# Reading a minibinder interface on Spiroplasma cytidine deaminase

Target, cytidine deaminase from Spiroplasma: MKQYEELLAHLNSLKKFCYVPYSKFKVVCSIYLKNGKIINGVNIENAAYNPTICAERAAISQLITNGFKDEEIKYIALFSESNIPIYPCGTCRQTLSEFIDFNTNFLIFNSNGFIEKRVFAEFLPYSFNKTYIK

Starting binder, 70 residues: GRERVVRELRRMLRKYPNDPEKMAEELYQIALRNGLDMSRKDAEAMVKNKFKEKISNEEFIFRFKLTRMV

The site combines a target helix bearing Y4, E6, L7 and H10 with a stretch of strand and loop from Y32 to I38, and a nearby patch around K74 and Y75. The binder meets it mainly through helices 3 and 4. All structures and binding outcomes here are computed, not measured.

Each variant is built on and compared with the baseline, the best design so far. Mutations are always in the binder.

## 1. E3Y and L66R

E3, in helix 1, has no steady target contact, while L66, in helix 4, nestles among target E6, L7, H10, Y32 and I38. What do E3Y and L66R do?

Result: The variant ranks far lower, with no reliable placement on the target. Putting a charge into a largely hydrophobic pocket is the likelier cause, though neither mutation is tested alone.

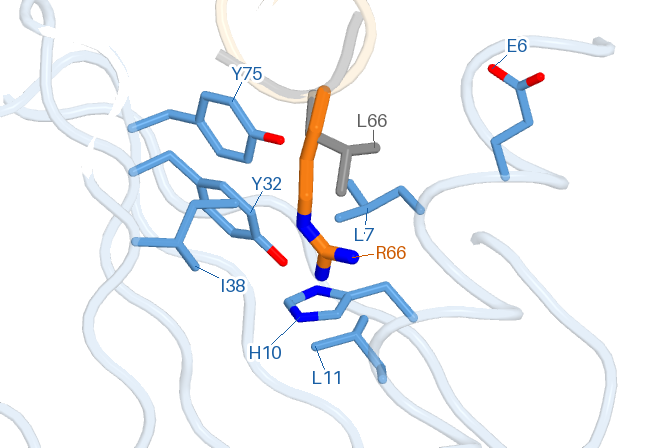
L66R overlaid on the baseline complex near target L7, Y32 and I38, with the old side chain gray, the new one orange and target residues blue. In every panel, a dashed line is a polar contact in that particular model; the discussion ignores those that don't recur across predictions.

## 2. N49L and E53H

In helix 3, N49 grazes target N35 and K37, and E53 forms a salt bridge with that lysine. How do N49L and E53H fare?

Result: Predicted binding is greatly reduced, and no dependable complex emerges. Histidine is mostly uncharged, so losing the salt bridge may contribute.

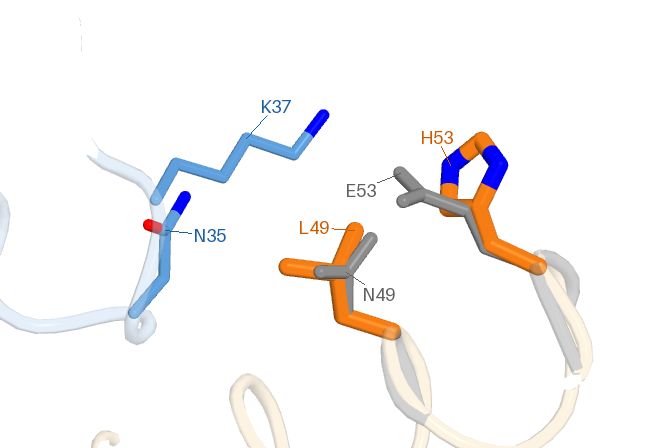
N49L and E53H overlaid on the baseline complex beside target N35 and K37.

## 3. E3F and V70L

E3 lacks a steady partner, and V70, in the terminal loop, rests against target Y4 and Y75. What follows from E3F with V70L?

Result: This is a far poorer predicted binder, and its position is uncertain. Leucine may fit less well than valine, or an aromatic residue at position 3, also present in variant 1, may be unfavorable.

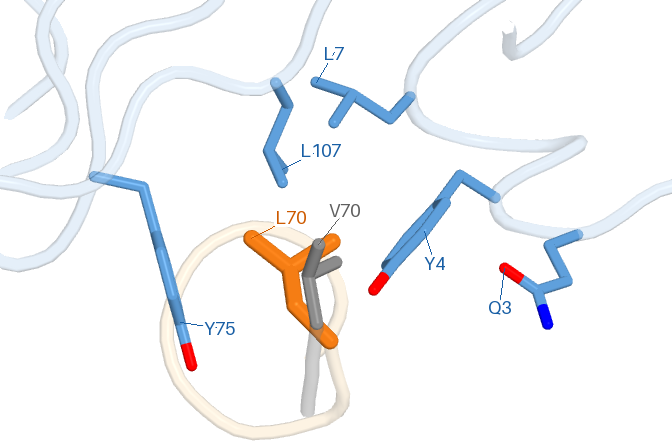
V70L near target Y4, L7 and Y75.

## 4. R68N

R68, in helix 4, lies along target K34 and K74 and hydrogen bonds to the K34 backbone. What does R68N change?

Result: The variant ranks higher and becomes the baseline. N68 only brushes target K74, but binder D37 and T67 gain backbone hydrogen bonds with that lysine, while some packing elsewhere is lost. Removing a positive charge beside the lysines plausibly eases repulsion.

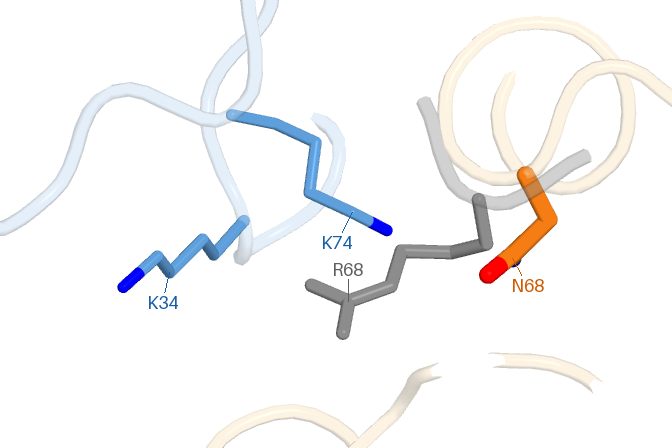
R68N beside target K34 and K74.

## 5. M46H and K65R

M46, in helix 3, covers target N35 and G36, and K65, in helix 4, both leans on target E6 and pairs with its charge. What is the effect of M46H and K65R?

Result: Predicted binding is reduced. H46 keeps the methionine's contacts and adds a hydrogen bond to the target K34 backbone, while R65 keeps the salt bridge but loses the packing. The extra bond seems not to offset the pair's costs.

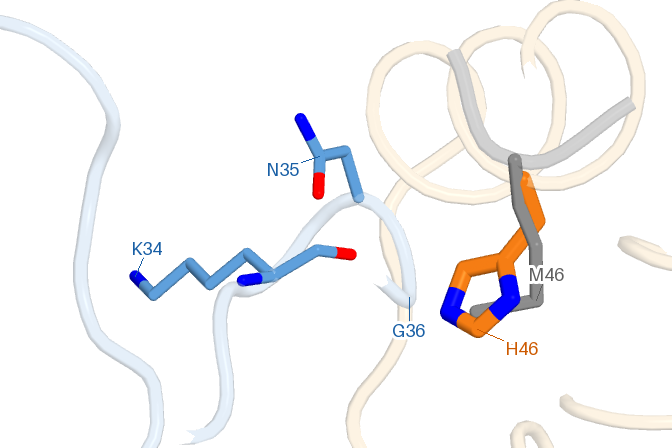
M46H beside target K34, N35 and G36.

## 6. D42T and E53K

D42, in helix 3, sits against target K34, and E53 pairs with target K37. How does the design respond to D42T and E53K?

Result: It ranks far lower and cannot be placed with confidence. Both mutations remove an acid near a target lysine, and E53K probably turns attraction into repulsion.

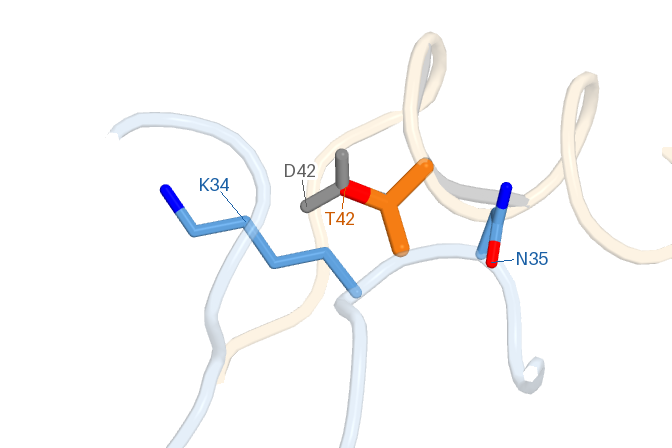
D42T overlaid on the baseline complex near target K34 and N35.

## 7. E53R and F62D

E53 bridges to target K37, while F62, in helix 4, lies against target H10. What happens with E53R and F62D?

Result: Predicted binding is greatly reduced, leaving no trustworthy arrangement. Facing a lysine with arginine and removing an aromatic contact could each be responsible.

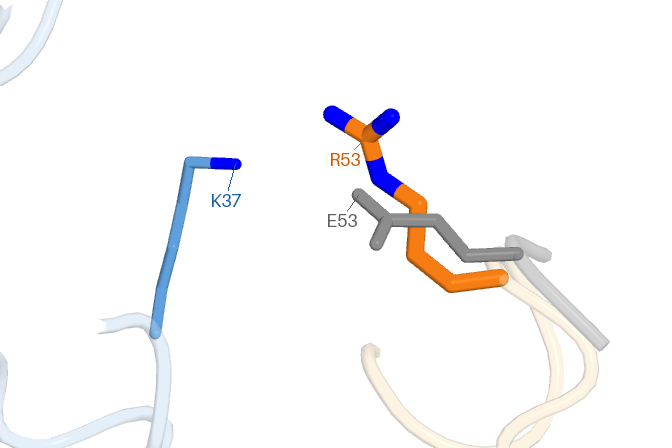
E53R near target K37.

## 8. D37F and N49E

The binder's loop residue D37 makes a backbone hydrogen bond with target K74, and N49 now rests on target K37. Where do D37F and N49E leave the design?

Result: It is a much poorer predicted binder, with no settled position. Glutamate might be expected to suit target K37, so trading the acid near K74 for a bulky ring is a plausible, unproven cause.

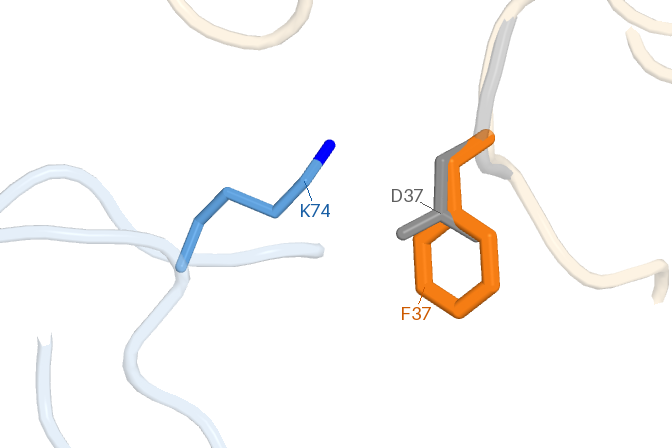
D37F overlaid on the baseline complex beside target K74.

## 9. E53D and R63M

E53 reaches target K37, and R63, in helix 4, skims target G36, K37 and I38. What comes of E53D and R63M?

Result: The variant ranks far lower, without a reliable complex. Aspartate keeps the charge but may be too short for the salt bridge; methionine's share is unknown.

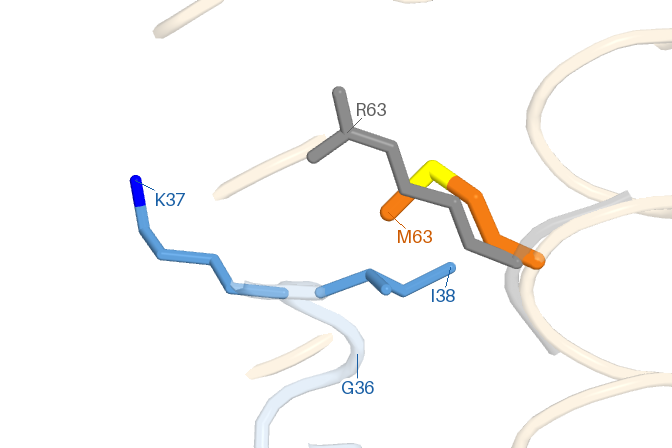
R63M near target G36, K37 and I38.

## 10. N49S and R63F

N49 contacts target K37, and R63 lightly touches the strand carrying it. How do N49S and R63F compare with the baseline?

Result: Predicted binding is greatly reduced, and the placement is again uncertain. Serine offers less packing surface and phenylalanine may crowd the strand, but these remain guesses.

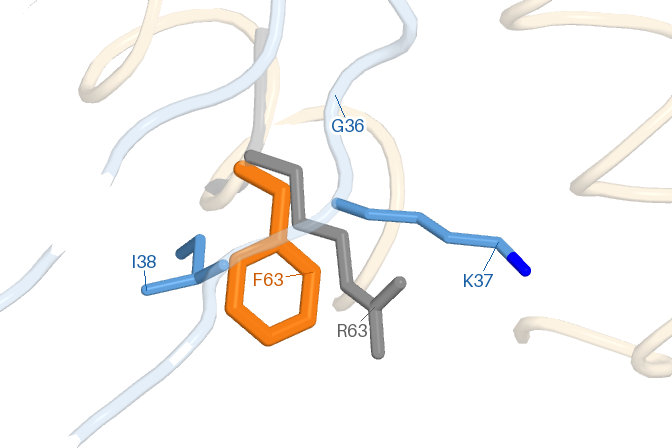
R63F overlaid on the baseline complex near target G36, K37 and I38.

## 11. G1S and F62Y

G1, at the binder's N terminus, has no steady contact, and F62 meets target H10. What do G1S and F62Y bring?

Result: The variant is a better predicted binder, and both mutations are carried forward. S1 stays free and Y62 only grazes target E6 and H10. Binder V70 takes over from M69 against target Y4 and Y75. These contacts do not clearly explain the gain.

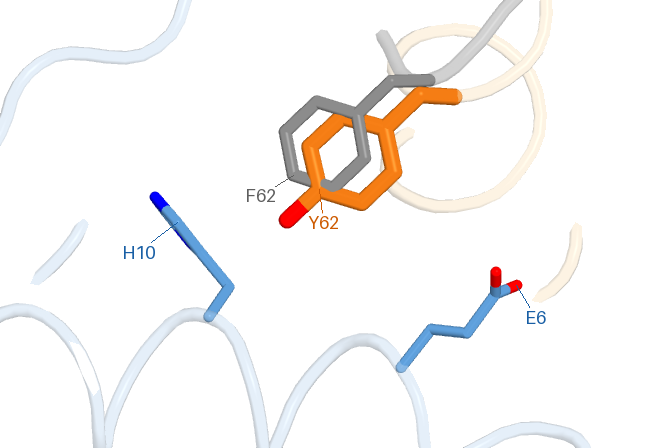
F62Y near target E6 and H10.

## 12. N49L and R63N

N49 lies on target K37, while R63 makes only glancing contact with target G36 to I38. What is the outcome of N49L with R63N?

Result: Predicted binding is improved, giving a new baseline. L49 spreads across target N35, K37 and F68, and both N63 and binder L66 settle against target I38. Broader packing and less positive charge near K37 may outweigh binder D42 approaching the like-charged target E72. N49L also appeared in variant 2, which casts more suspicion on E53H.

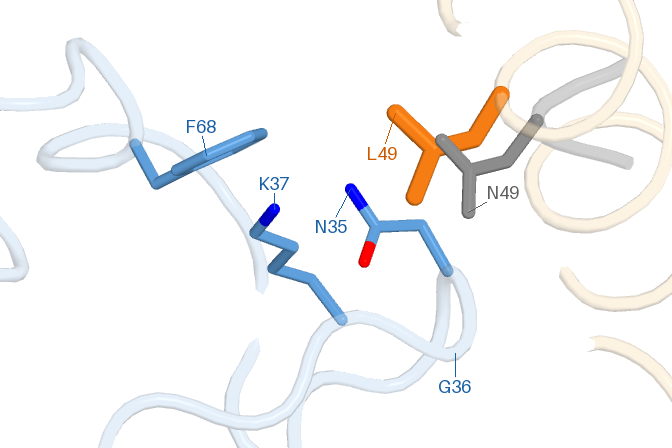
N49L among target N35, G36, K37 and F68.

## 13. D37Q

Binder D37 has a backbone hydrogen bond with target K74. What does D37Q do on its own?

Result: The variant ranks far lower. The backbone bond survives, but binder T67 shifts toward target Y32 and G36, and L49 loses target F68. The aspartate's negative charge or short side chain probably matters near K74, consistent with variant 8.

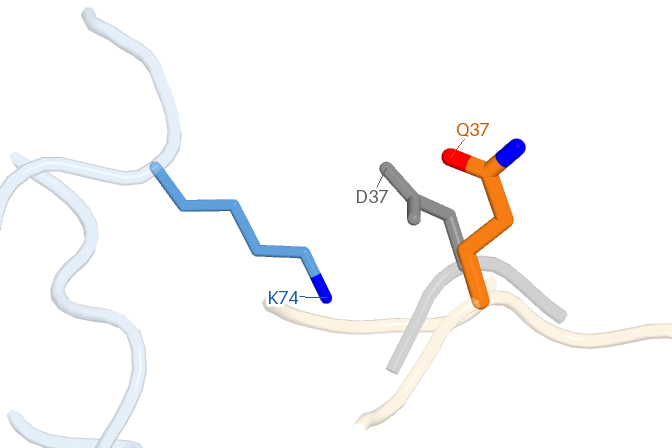
D37Q beside target K74.

## 14. V70Q

V70 now fits against target Y4, L7 and Y75. How does V70Q fare?

Result: This is a far poorer predicted binder. Q70 keeps target Y4 and L7 and hydrogen bonds to E6, but leaves Y75; binder L49 and N63 also lose packing. Together with variant 3, this suggests that the patch prefers a compact hydrophobic side chain.

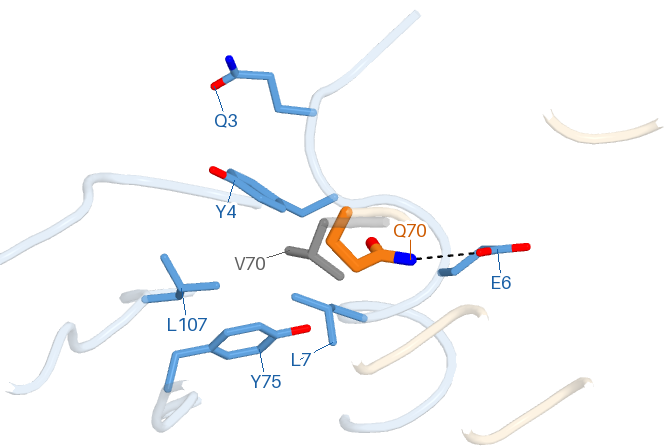
V70Q near target Y4, E6, L7 and Y75.

## 15. D42E and Y62F

D42 touches target K34 close to E72, and Y62 now lies against target H10 and hydrogen bonds to it. What follows from D42E and Y62F?

Result: Predicted binding is reduced, although E42 gains salt bridges with target K34 and K74. F62 keeps the packing without the hydrogen bond, and binder contacts with target I38 and F68 disappear. With variant 11, this hints that the tyrosine hydroxyl is useful, though neither variant isolates it.

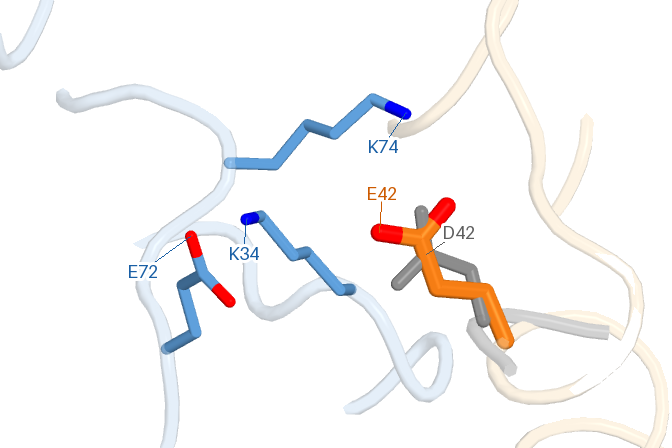
D42E among target K34, E72 and K74.

## 16. K41E and A45I

In helix 3, K41 brushes target E72 and A45 sits against target N35. What do K41E and A45I produce?

Result: The variant ranks far lower. E41 has no steady contact, I45 still meets target N35, and binder D37 loses its backbone bond with target K74. Isoleucine's bulk may displace the helix, or the new acid may be unfavorable near E72.

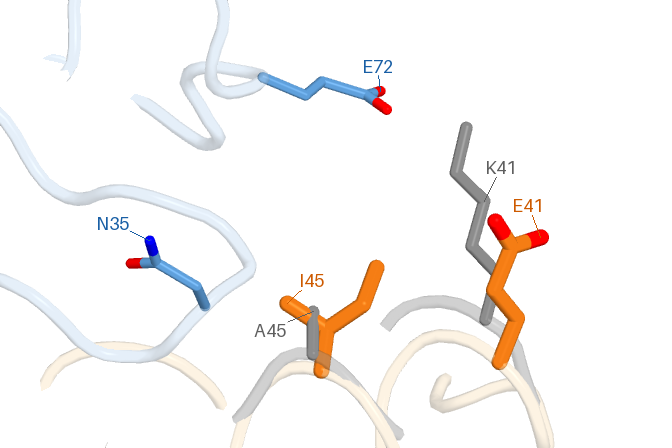
A45I and K41E near target N35 and E72.

## 17. K41D and N68W

K41 lies at the edge of target E72, and N68 now hydrogen bonds to target K74. What is the effect of K41D with N68W?

Result: Predicted binding is essentially unchanged, and the baseline stays. D41 makes no steady contact, while W68 lies along target K34 and K74 and hydrogen bonds to the K34 backbone. Position 68 seems to accept bulk, supporting charge as arginine's drawback. An acid at 41 also appears tolerable, pointing toward A45I in variant 16.

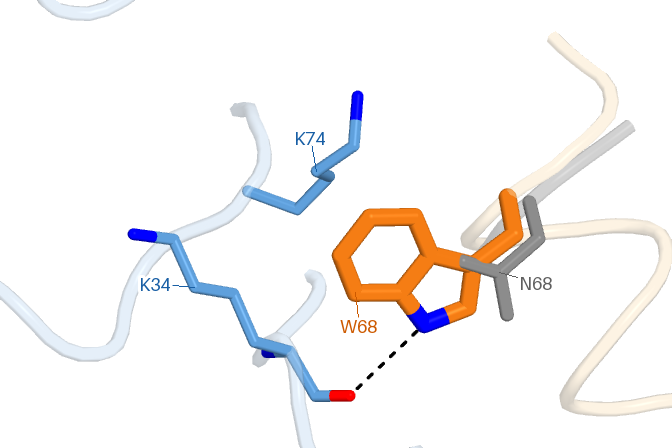
N68W beside target K34 and K74.

## 18. E53A and K65R

E53 forms its salt bridge with target K37, and K65 its own with target E6. How do E53A and K65R rank?

Result: The variant ranks lower. A53 has no steady contact, R65 keeps both packing and salt bridge, and binder M69 replaces V70 against target Y4 and L7. The missing bridge to K37 is a likely cost, although K65R also accompanied the decline in variant 5.

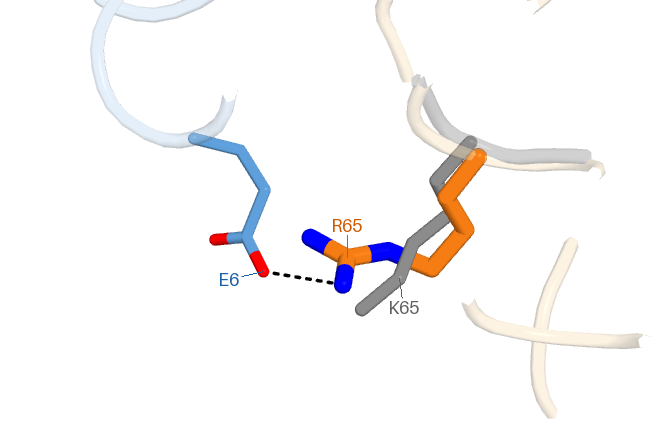
K65R beside target E6.

## The final design

The best design is variant 12, which carries G1S, N49L, F62Y, R63N and R68N. It ranks far higher than the start, and its interface is predicted with confidence.

Final binder: SRERVVRELRRMLRKYPNDPEKMAEELYQIALRNGLDMSRKDAEAMVKLKFKEKISNEEFIYNFKLTNMV

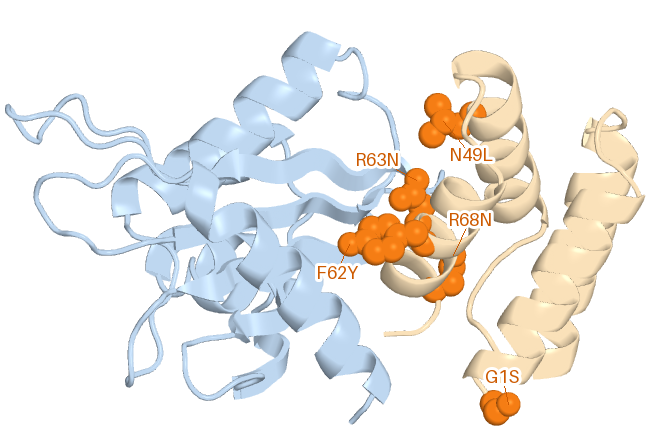
The whole final complex, with the target pale blue, the binder pale orange and side chains that differ from the start as orange spheres.

## What this target wants

The predictions favor a hydrophobic center, with binder L66 among target L7, H10, Y32 and I38, and a compact V70 against target Y4, L7 and Y75. Along helix 3, they favor a small A45, M46 over target N35 and G36, and L49 reaching target F68. In helix 4, tyrosine at 62 offers target H10 both a ring and a hydrogen bond, while N63 fits against target I38.

Around this center, the predictions favor complementary charge: binder D37 near target K74, E53 against target K37, and K65 and R2 against target E6. Position 68, beside the target's lysines, appears to suit a neutral side chain, small or large.

The clearest things to avoid, each shown by a lone mutation, are glutamine at 37 or 70 and arginine at 68. Paired mutations also argue against charge at 66, bulk at 45 and replacing E53. An added hydrogen bond or salt bridge does not by itself improve predicted binding when packing is lost elsewhere.